# Computational notebook: an antibody Fv against a DUF1905 domain-containing protein

The target is a DUF1905 domain-containing protein from unclassified Armatimonadota.

Target sequence: MEIPFEAVAFEWRGPAPFLFARLPEEAAAQVRAVARELSYGWGCITCTVTVGDTTVKTSLMPKDGGYLVPLKVDLQRAENLTVDSVVVGTVRLGSG

Starting antibody, heavy and light variable domains: VH: EVQLQESGPSLVKPSQTLSLTCSVTGDSVTSGFWNWIRKFPGNKLEYMGYIHEFGLTHYNPSLKSRISITRDTSKNQYYLQLNSVTTEDTATYYCARGDIKGHLLYWGQGTTLTVSS VL: DVLMTQTPLSLPVSLGDQASISCRSSQSLLLNNVYSTLEWYLQKPGQSPKLLIYKVSNRFSGVPDRFSGSGSGTDFTLKISRVEAEDLGVYYCFQVNSESATFGAGTKLELK

Structure prediction before any mutation:
Amino acid sequence: MEIPFEAVAFEWRGPAPFLFARLPEEAAAQVRAVARELSYGWGCITCTVTVGDTTVKTSLMPKDGGYLVPLKVDLQRAENLTVDSVVVGTVRLGSG
Amino acid sequence: EVQLQESGPSLVKPSQTLSLTCSVTGDSVTSGFWNWIRKFPGNKLEYMGYIHEFGLTHYNPSLKSRISITRDTSKNQYYLQLNSVTTEDTATYYCARGDIKGHLLYWGQGTTLTVSS
Amino acid sequence: DVLMTQTPLSLPVSLGDQASISCRSSQSLLLNNVYSTLEWYLQKPGQSPKLLIYKVSNRFSGVPDRFSGSGSGTDFTLKISRVEAEDLGVYYCFQVNSESATFGAGTKLELK
């Protein structure tokens, strides 16, 4: 199941090697439709994220009724992502 | 083998801040879910919160205004800070590692902390 | 917040008895498509808690088949078909979802 998204990158709780993007509501709703079957731990869902030509394995992190996409350092470097970057990508659920 | 060991003071005065350390061997704090749980007198358990391998935290809503969970990856440790304690915070405190499914499989032996004048 | 109500709080038994422990959640654990799981832990005297059952009915590795979990929605049960001395201790149900994690108050399984 592949879900396209567009979101703005931000930092969580100060400078860290990780950025996050919050899935917009239409994408979050698609995730919620399958969350019962794919979630682990605190409702995290294994996935792959593709931005540009770069694909990385990660997990969607539930937060405030939606989901955050962790933007790992390898993805940040390959696609030149920084705080406030507009991220256009695809999440593929259940692939980890 | 993953091992966890709690350390810190055994006595804290009311209104002060409780600070505990979990020292981890056999795995990195940058992998998995790193939790704090406490057991009150009378055997009631309370889940306090976690720090995830990405640095994201989640806290029990009843503690949210007072709790902080942090880590130091160079020391392979993570920490609990609980502000403005009262005698109701007297408990045995456990650190625990969750597996990829979030199951609490590895626990420290626990450390008892008393809040008293 | 999800409240977990565990009954009984104390369960005296003889060895070989069947034992049954109930756990009720204040909200259905099936709400809102958010993944929720119900687990059972045992804390033996002088030890840290150990996982017995996850996802309501799945025994964790090494857990004897005399333990079984069941239930759905708000009502959950742990059964021990034949209590052995090593089963004594305090049993906790535990729910976790994307918003909260809550233990039941515990059931002390002890000899009559």

Every structure and every verdict on binding in these notes comes from computation, not from an experiment. Residues are numbered sequentially along each chain.

## CDR-H2 and the tryptophan face

Trial 1 combines heavy T57Y + light A101R. Heavy Thr57, in CDR-H2, only grazes the target's Trp12 and Lys63, while light Ala101, in CDR-L3, rests against the target's Trp42. The pair is likely, relative to the reference, detrimental to binding the target, so the starting design remains the reference. The model gives no reliable placement for either new side chain. Both are much larger than the residues they replace, so crowding is a possible cause, but the two effects cannot be separated.

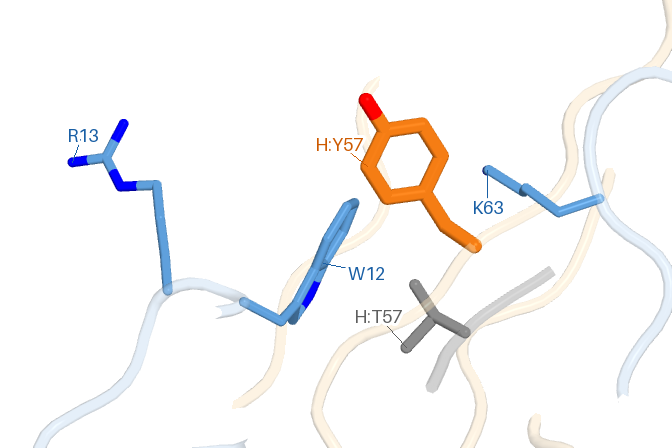
Close-up of heavy T57Y near target Trp12, Arg13 and Lys63, with the old side chain in gray, the new one in orange and the target's residues in blue. These views use one predicted model apiece and draw its polar contacts as dashes; a bond that most other predictions lack is treated as absent in the text.

Trial 2 combines heavy Y50N + heavy F54Y + light S98R. Heavy Tyr50 packs against target Trp42. Heavy Phe54 sits in a largely greasy patch of Phe18, Phe20, Met61 and Pro70, with Lys72 alongside. Light Ser98 touches Pro62. Carrying these mutations, the binder is probably no different from the reference, which stays in place. Asn50 keeps only a marginal contact with Trp42, and Tyr54 holds all of its patch except Phe20. Arg98 gives up Pro62 for a hydrogen bond to target Tyr67. Elsewhere, heavy Ile51 gains Pro15, while heavy Lys101 loses its backbone hydrogen bond with Gly41 and light Tyr35 loses Arg36. Tyrosine keeps an aromatic ring at position 54, which may be why most of that contact survives.

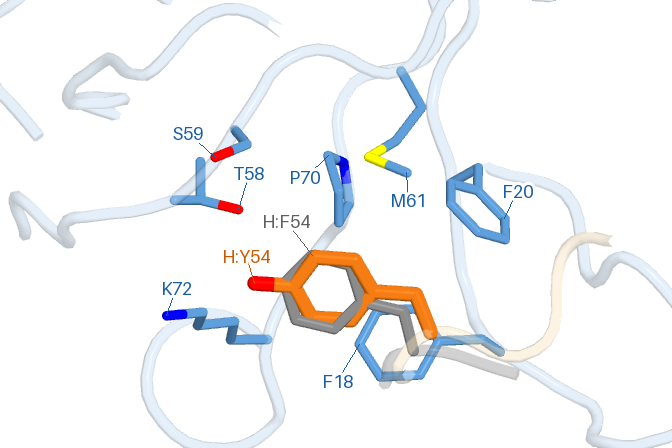
Close-up of heavy F54Y with target Phe18, Phe20, Met61, Pro70 and Lys72.

Trial 3 combines heavy F33V + heavy G55S. Heavy Phe33, in CDR-H1, packs against target Trp42 and Cys44; heavy Gly55, in CDR-H2, makes slight contact with Trp12. With both mutations in the binder, it is likely a poorer binder than the reference, and the reference is kept. The variant's pose is too uncertain to read new contacts from. Valine is smaller than phenylalanine and has no ring, so it probably covers less of Trp42, though the serine may also contribute.

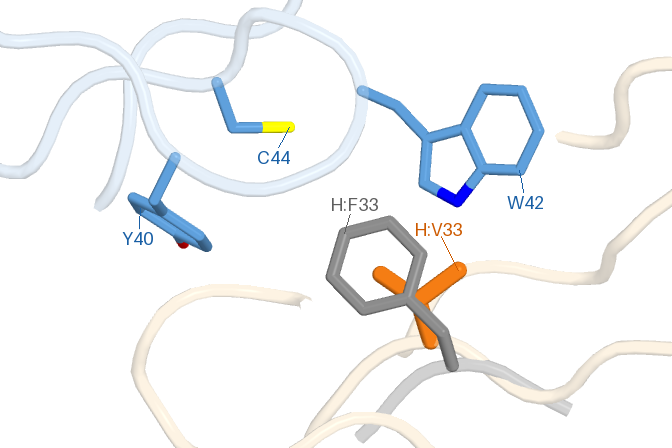
Close-up of heavy F33V with target Tyr40, Trp42 and Cys44.

## The light-chain loops and the greasy patch

Trial 4 combines light L30I + light S98G + light E99R. Light Leu30, in CDR-L1, brushes target Arg36. In CDR-L3, light Ser98 packs on Pro62 and light Glu99 lies at the margin of Trp42. Computationally, the binder carrying these mutations is predicted to bind comparably to the reference, which does not change. Ile30 has no lasting contact, and Arg99 still only skims Trp42. Gly98 loses Pro62 but forms a backbone-to-backbone hydrogen bond with Gly41. Heavy Ile100 now reaches Cys44, and light Thr37 and Lys55 reach Tyr40; heavy Lys101 loses its Gly41 hydrogen bond and light Tyr35 loses Arg36. These gains and losses may roughly cancel.

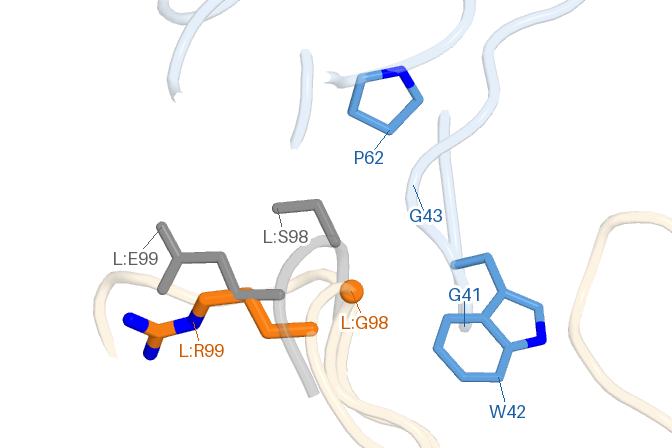
Close-up of light S98G and light E99R with target Gly41, Trp42, Gly43 and Pro62.

Trial 5 combines heavy H58W + light Y35L + light A101W. Heavy His58 and light Ala101 both pack against target Trp42, and light Tyr35 packs against Arg36 and Ser39. Summary line: heavy H58W + light Y35L + light A101W and binding to the target. Predicted direction: downward. The reference stands. No dependable pose is available for the variant. Two added tryptophans may be too bulky around Trp42, but the loss of Tyr35 could matter as well.

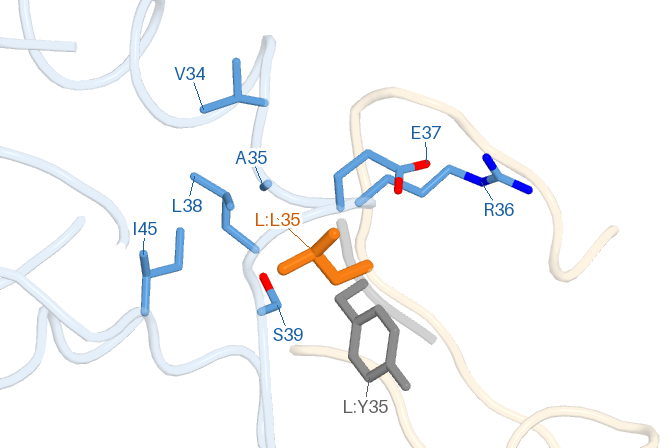
Close-up of light Y35L, laid onto the earlier design's pose, with target Arg36 and Ser39 among the residues drawn.

Trial 6 combines heavy F54H + light S98M. Heavy Phe54 fills the patch of target Phe18, Phe20, Met61, Pro70 and Lys72, and light Ser98 touches Pro62. The pair likely makes the binder, relative to the reference, a looser binder, and it is not carried forward. The new contacts cannot be read with confidence. Histidine is more polar than phenylalanine and probably suits this mostly nonpolar patch less well; the share due to Met98 is unknown.

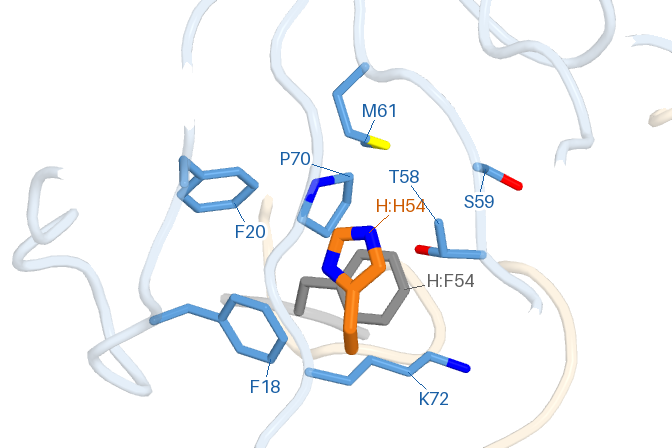
Close-up of heavy F54H with target Phe18, Phe20, Met61, Pro70 and Lys72.

## CDR-H2 and the paired CDR3 loops

Trial 7 combines heavy T57L + light N97S. Heavy Thr57 has only slight contact with target Trp12 and Lys63, as does light Asn97, in CDR-L3, with Trp42. The pair is likely, relative to the reference, beneficial for binding the target, and both mutations enter the new reference. Leu57 now packs on Pro15, Ser97 lightly touches Trp42 and Gly43, and the backbone of heavy Gly55 gains a hydrogen bond to Trp12. Leucine's larger nonpolar side chain plausibly suits Pro15, though this trial does not isolate it from Ser97.

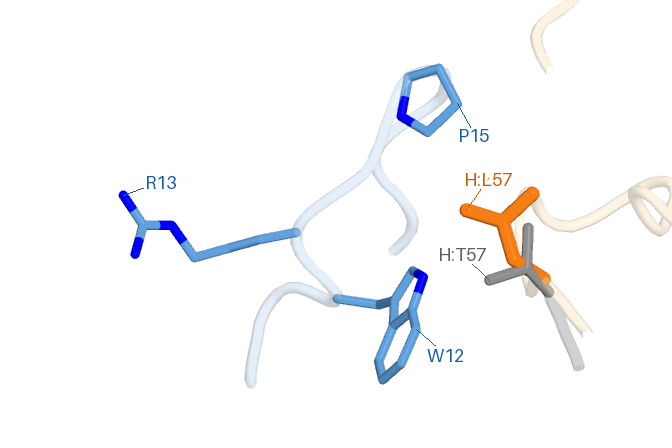
Close-up of heavy T57L with target Trp12, Arg13 and Pro15.

Trial 8 combines heavy K101H + light S98I. Heavy Lys101, in CDR-H3, packs on target Tyr40 and shares a backbone-to-backbone hydrogen bond with Gly41; light Ser98 packs on Pro62. Carrying this pair, the binder is probably a much stronger binder than the reference, and it becomes the new reference. His101 still packs on Tyr40, and its side chain now hydrogen-bonds to that residue's backbone. Ile98 keeps Pro62, adds Gly43 and forms a backbone-to-backbone hydrogen bond with Gly41. Heavy Arg71 also gains Ala16, heavy Ile100 gains Cys44, and heavy His103 gains a hydrogen bond to Tyr40. The broader set of contacts may account for the large gain, without showing which mutation matters more.

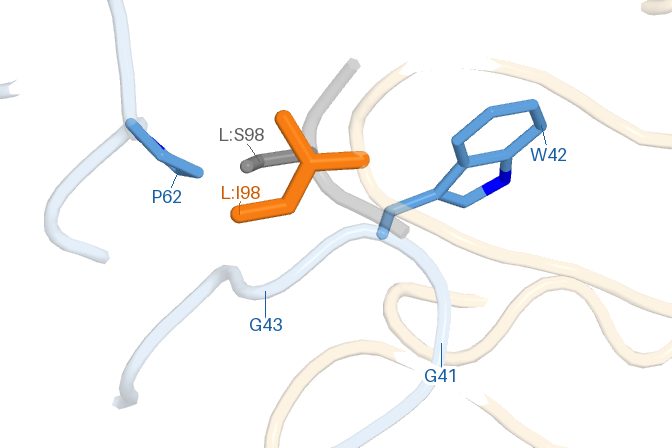
Close-up of light S98I with target Gly41, Trp42, Gly43 and Pro62.

Trial 9 combines heavy H103L + light S36N + light S97D. Heavy His103, in CDR-H3, packs on target Tyr40 and hydrogen-bonds to it. Light Ser36 lightly touches Gly41, and light Ser97 lightly touches Gly41 and Trp42. With all three in the binder, it is likely a far poorer binder than the reference, which is retained. Leu103 still packs on Tyr40 but lacks the hydrogen bond, and heavy His101 loses its own to the Tyr40 backbone. Asn36 shifts to a faint contact with Tyr40, while Asp97 changes little. Light Glu39 and the backbone of light Lys55 each gain a hydrogen bond to Tyr40. Leucine's side chain cannot hydrogen-bond, which may contribute, but the contacts do not fully explain so large a drop.

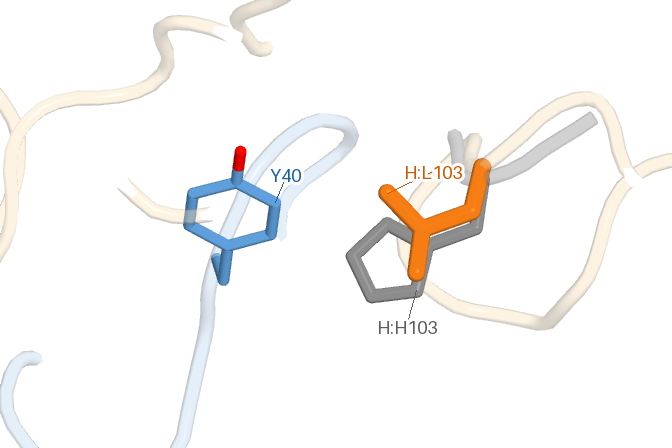
Close-up of heavy H103L with target Tyr40.

## Heavy Leu56 and the CDR-L1 loop

Trial 10 combines heavy L56M + light N33D. Heavy Leu56, in CDR-H2, packs among target Trp12, Phe20, Met61 and Leu68; light Asn33, in CDR-L1, has no lasting contact. Computationally, the binder carrying this pair is predicted to bind far less favorably than the reference, so neither mutation is kept. The variant's pose is unreliable. Methionine is nonpolar like leucine, and nothing in the known contacts explains the size of the fall.

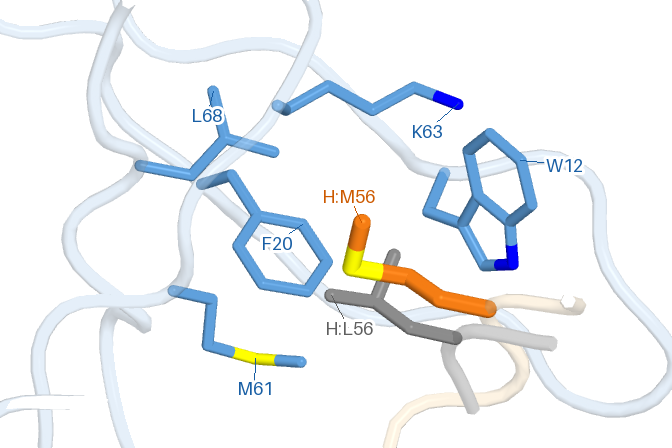
Close-up of heavy L56M with target Trp12, Phe20, Met61, Lys63 and Leu68.

Trial 11 combines heavy H52N + light N33D + light T37S. Heavy His52, in CDR-H2, packs on target Met61. Light Asn33 has no settled contact, and light Thr37 packs on Tyr40. Summary line: heavy H52N + light N33D + light T37S and binding to the target. Predicted direction: upward. All three mutations join the reference. Asn52 retains only a trace of contact with Met61, and Ser37 still packs on Tyr40. Asp33 now forms backbone hydrogen bonds with Arg36. Its negative charge near that positive residue may also help, but the trio does not isolate the effect.

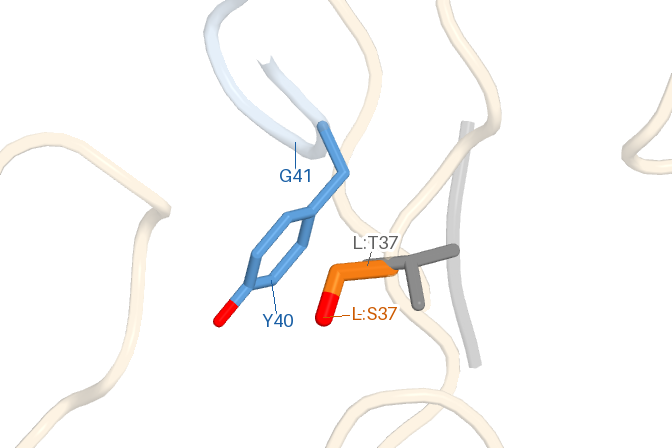
Close-up of light T37S with target Tyr40 and Gly41.

Trial 12 combines heavy H58Y + light N32K + light Y35P. Heavy His58 packs on target Trp42. The backbone of light Asn32 hydrogen-bonds to Arg36, while light Tyr35 packs on Arg36 and shares a backbone-to-backbone hydrogen bond with Gly41. The trio likely makes the binder, relative to the reference, neither tighter nor looser, and the reference holds. All three new residues preserve those contacts, although heavy Phe33 loses Cys44 and light Val34 loses Gly43. Tyrosine, like histidine, offers an aromatic ring to Trp42, which may help position 58 accept the change.

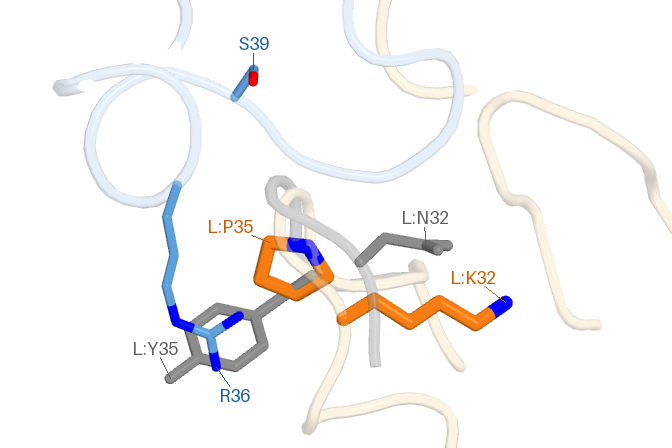
Close-up of light Y35P and light N32K with target Arg36 and Ser39.

## CDR-H2, CDR-L1 and the CDR3 loops

Trial 13 combines heavy L56M + light E99N. Heavy Leu56 packs on target Trp12, Phe20 and Met61; light Glu99 has no steady partner. The pair is likely, relative to the reference, neutral for binding the target, and the reference is unchanged. Met56 keeps Phe20 and Met61 but loses Trp12, and Asn99 remains without a steady contact. Another nonpolar side chain at position 56 may be enough to hold most of this patch.

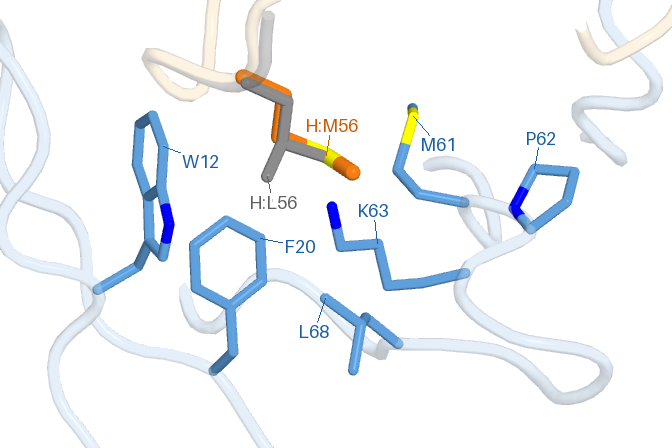
Close-up of heavy L56M with target Trp12, Phe20, Met61, Pro62, Lys63 and Leu68.

Trial 14 combines heavy L56M + light Y35P. Heavy Leu56 again covers target Trp12, Phe20 and Met61, and light Tyr35 packs on Arg36 and pairs with the Gly41 backbone. Carrying both, the binder is probably no different from the reference, which stays as it is. Met56 again gives up only Trp12. Pro35 keeps both earlier contacts and adds Tyr40, while light Val34 loses Gly43. The surviving contacts plausibly explain the small effect.

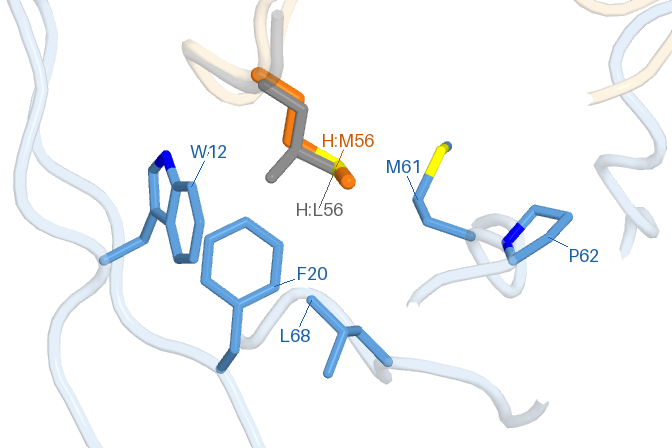
Close-up of heavy L56M with target Trp12, Phe20, Met61, Pro62 and Leu68.

Trial 15 combines heavy L105T + light L31S + light Y35P. Neither heavy Leu105, in CDR-H3, nor light Leu31, in CDR-L1, has a steady target contact; light Tyr35 packs on Arg36 and hydrogen-bonds through its backbone with that of Gly41. With these three in the binder, it is likely on par with the reference, and nothing is carried forward. Thr105 remains without a steady contact, Ser31 skims Arg36, and Pro35 preserves both interactions. Heavy His101 loses a backbone-to-backbone hydrogen bond with Trp42. Two of the changed residues contribute little directly, which may be why the result barely moves.

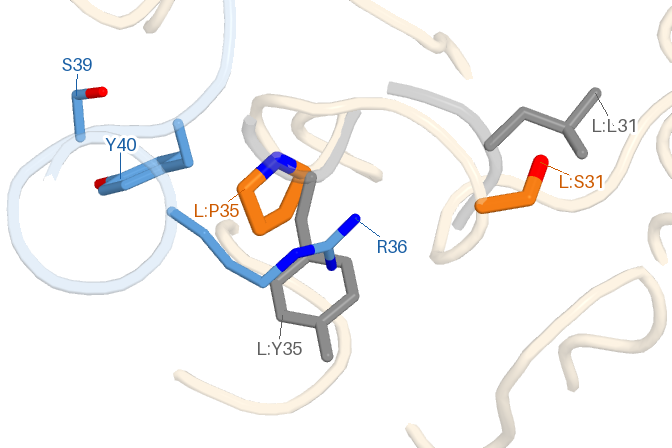
Close-up of light Y35P and light L31S with target Arg36, Ser39 and Tyr40.

Trial 16 combines heavy I100V + light V96D. Heavy Ile100, in CDR-H3, packs on target Cys44, and light Val96, in CDR-L3, packs on Gly41 and Trp42. Computationally, the binder carrying this pair is predicted to bind far less favorably than the reference, which is left intact. No new contacts can be assigned with confidence. Aspartate puts a negative charge where a nonpolar side chain had met Trp42, a likely problem, though Val100 may also play a part.

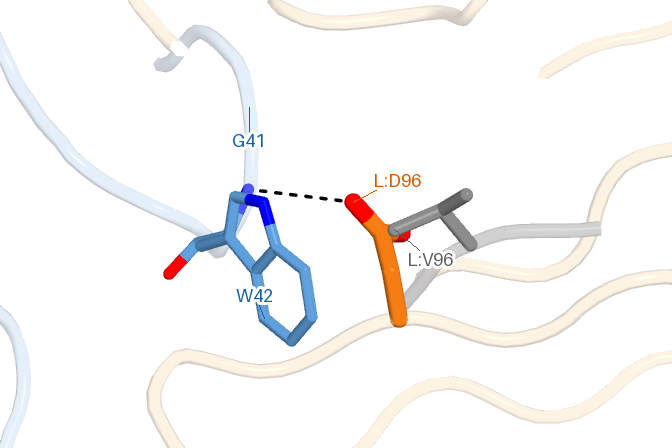
Close-up of light V96D with target Gly41 and Trp42.

## The assembled interface

The overall best is the reference set in trial 11. It carries heavy H52N + T57L + K101H and light N33D + T37S + N97S + S98I, and it is predicted to bind far better than the starting design.

Final design, heavy and light variable domains: VH: EVQLQESGPSLVKPSQTLSLTCSVTGDSVTSGFWNWIRKFPGNKLEYMGYINEFGLLHYNPSLKSRISITRDTSKNQYYLQLNSVTTEDTATYYCARGDIHGHLLYWGQGTTLTVSS VL: DVLMTQTPLSLPVSLGDQASISCRSSQSLLLNDVYSSLEWYLQKPGQSPKLLIYKVSNRFSGVPDRFSGSGSGTDFTLKISRVEAEDLGVYYCFQVSIESATFGAGTKLELK

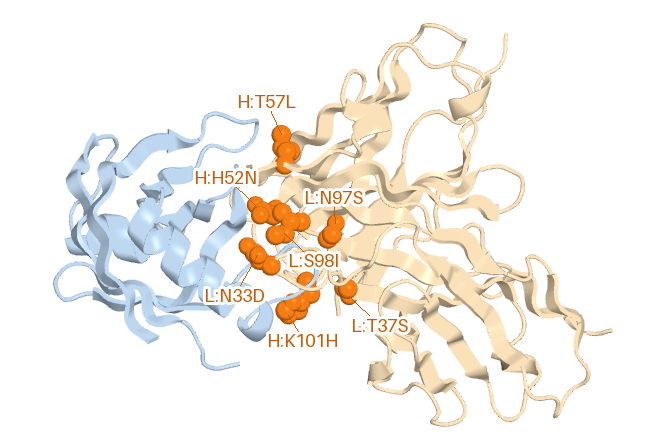
The whole final complex, with the target in pale blue, the binder in pale orange and the side chains that differ from the start as orange spheres.

## What this target wants from a binder

The predictions favor a broad nonpolar and aromatic surface around target Trp42. Heavy Phe33, Tyr47, Tyr50 and His58 supply much of it, with light Val96 and Ala101 on the other side. Tyrosine appears acceptable at heavy 58. Small, nonpolar Ala101 is the safer choice, since arginine and tryptophan there both appear in weaker combinations. A negative charge at light 96 is best avoided, although its trial also changes heavy 100.

For the patch around target Phe18, Phe20 and Met61, a large aromatic at heavy 54 and a nonpolar residue at heavy 56 are favored. Tyrosine at 54 is tolerated in combination, whereas histidine appears in a weaker pair. Methionine at 56 is neutral in two pairs but part of a much weaker one with light N33D. Leucine at heavy 57 adds contact with Pro15.

Around Tyr40, histidines at heavy 101 and 103 offer both packing and hydrogen bonding, and replacing His103 with leucine belongs to a much weaker combination. Isoleucine at light 98 belongs to the strongest single step, yet glycine and arginine there are neutral in the earlier design.

Near Arg36, CDR-L1 works largely through its backbone. Proline at light 35 is repeatedly tolerated. Aspartate at light 33 is part of the best design, but its poor showing beside heavy L56M keeps that lesson tentative. Since every trial changes more than one residue, these are preferences to test one mutation at a time.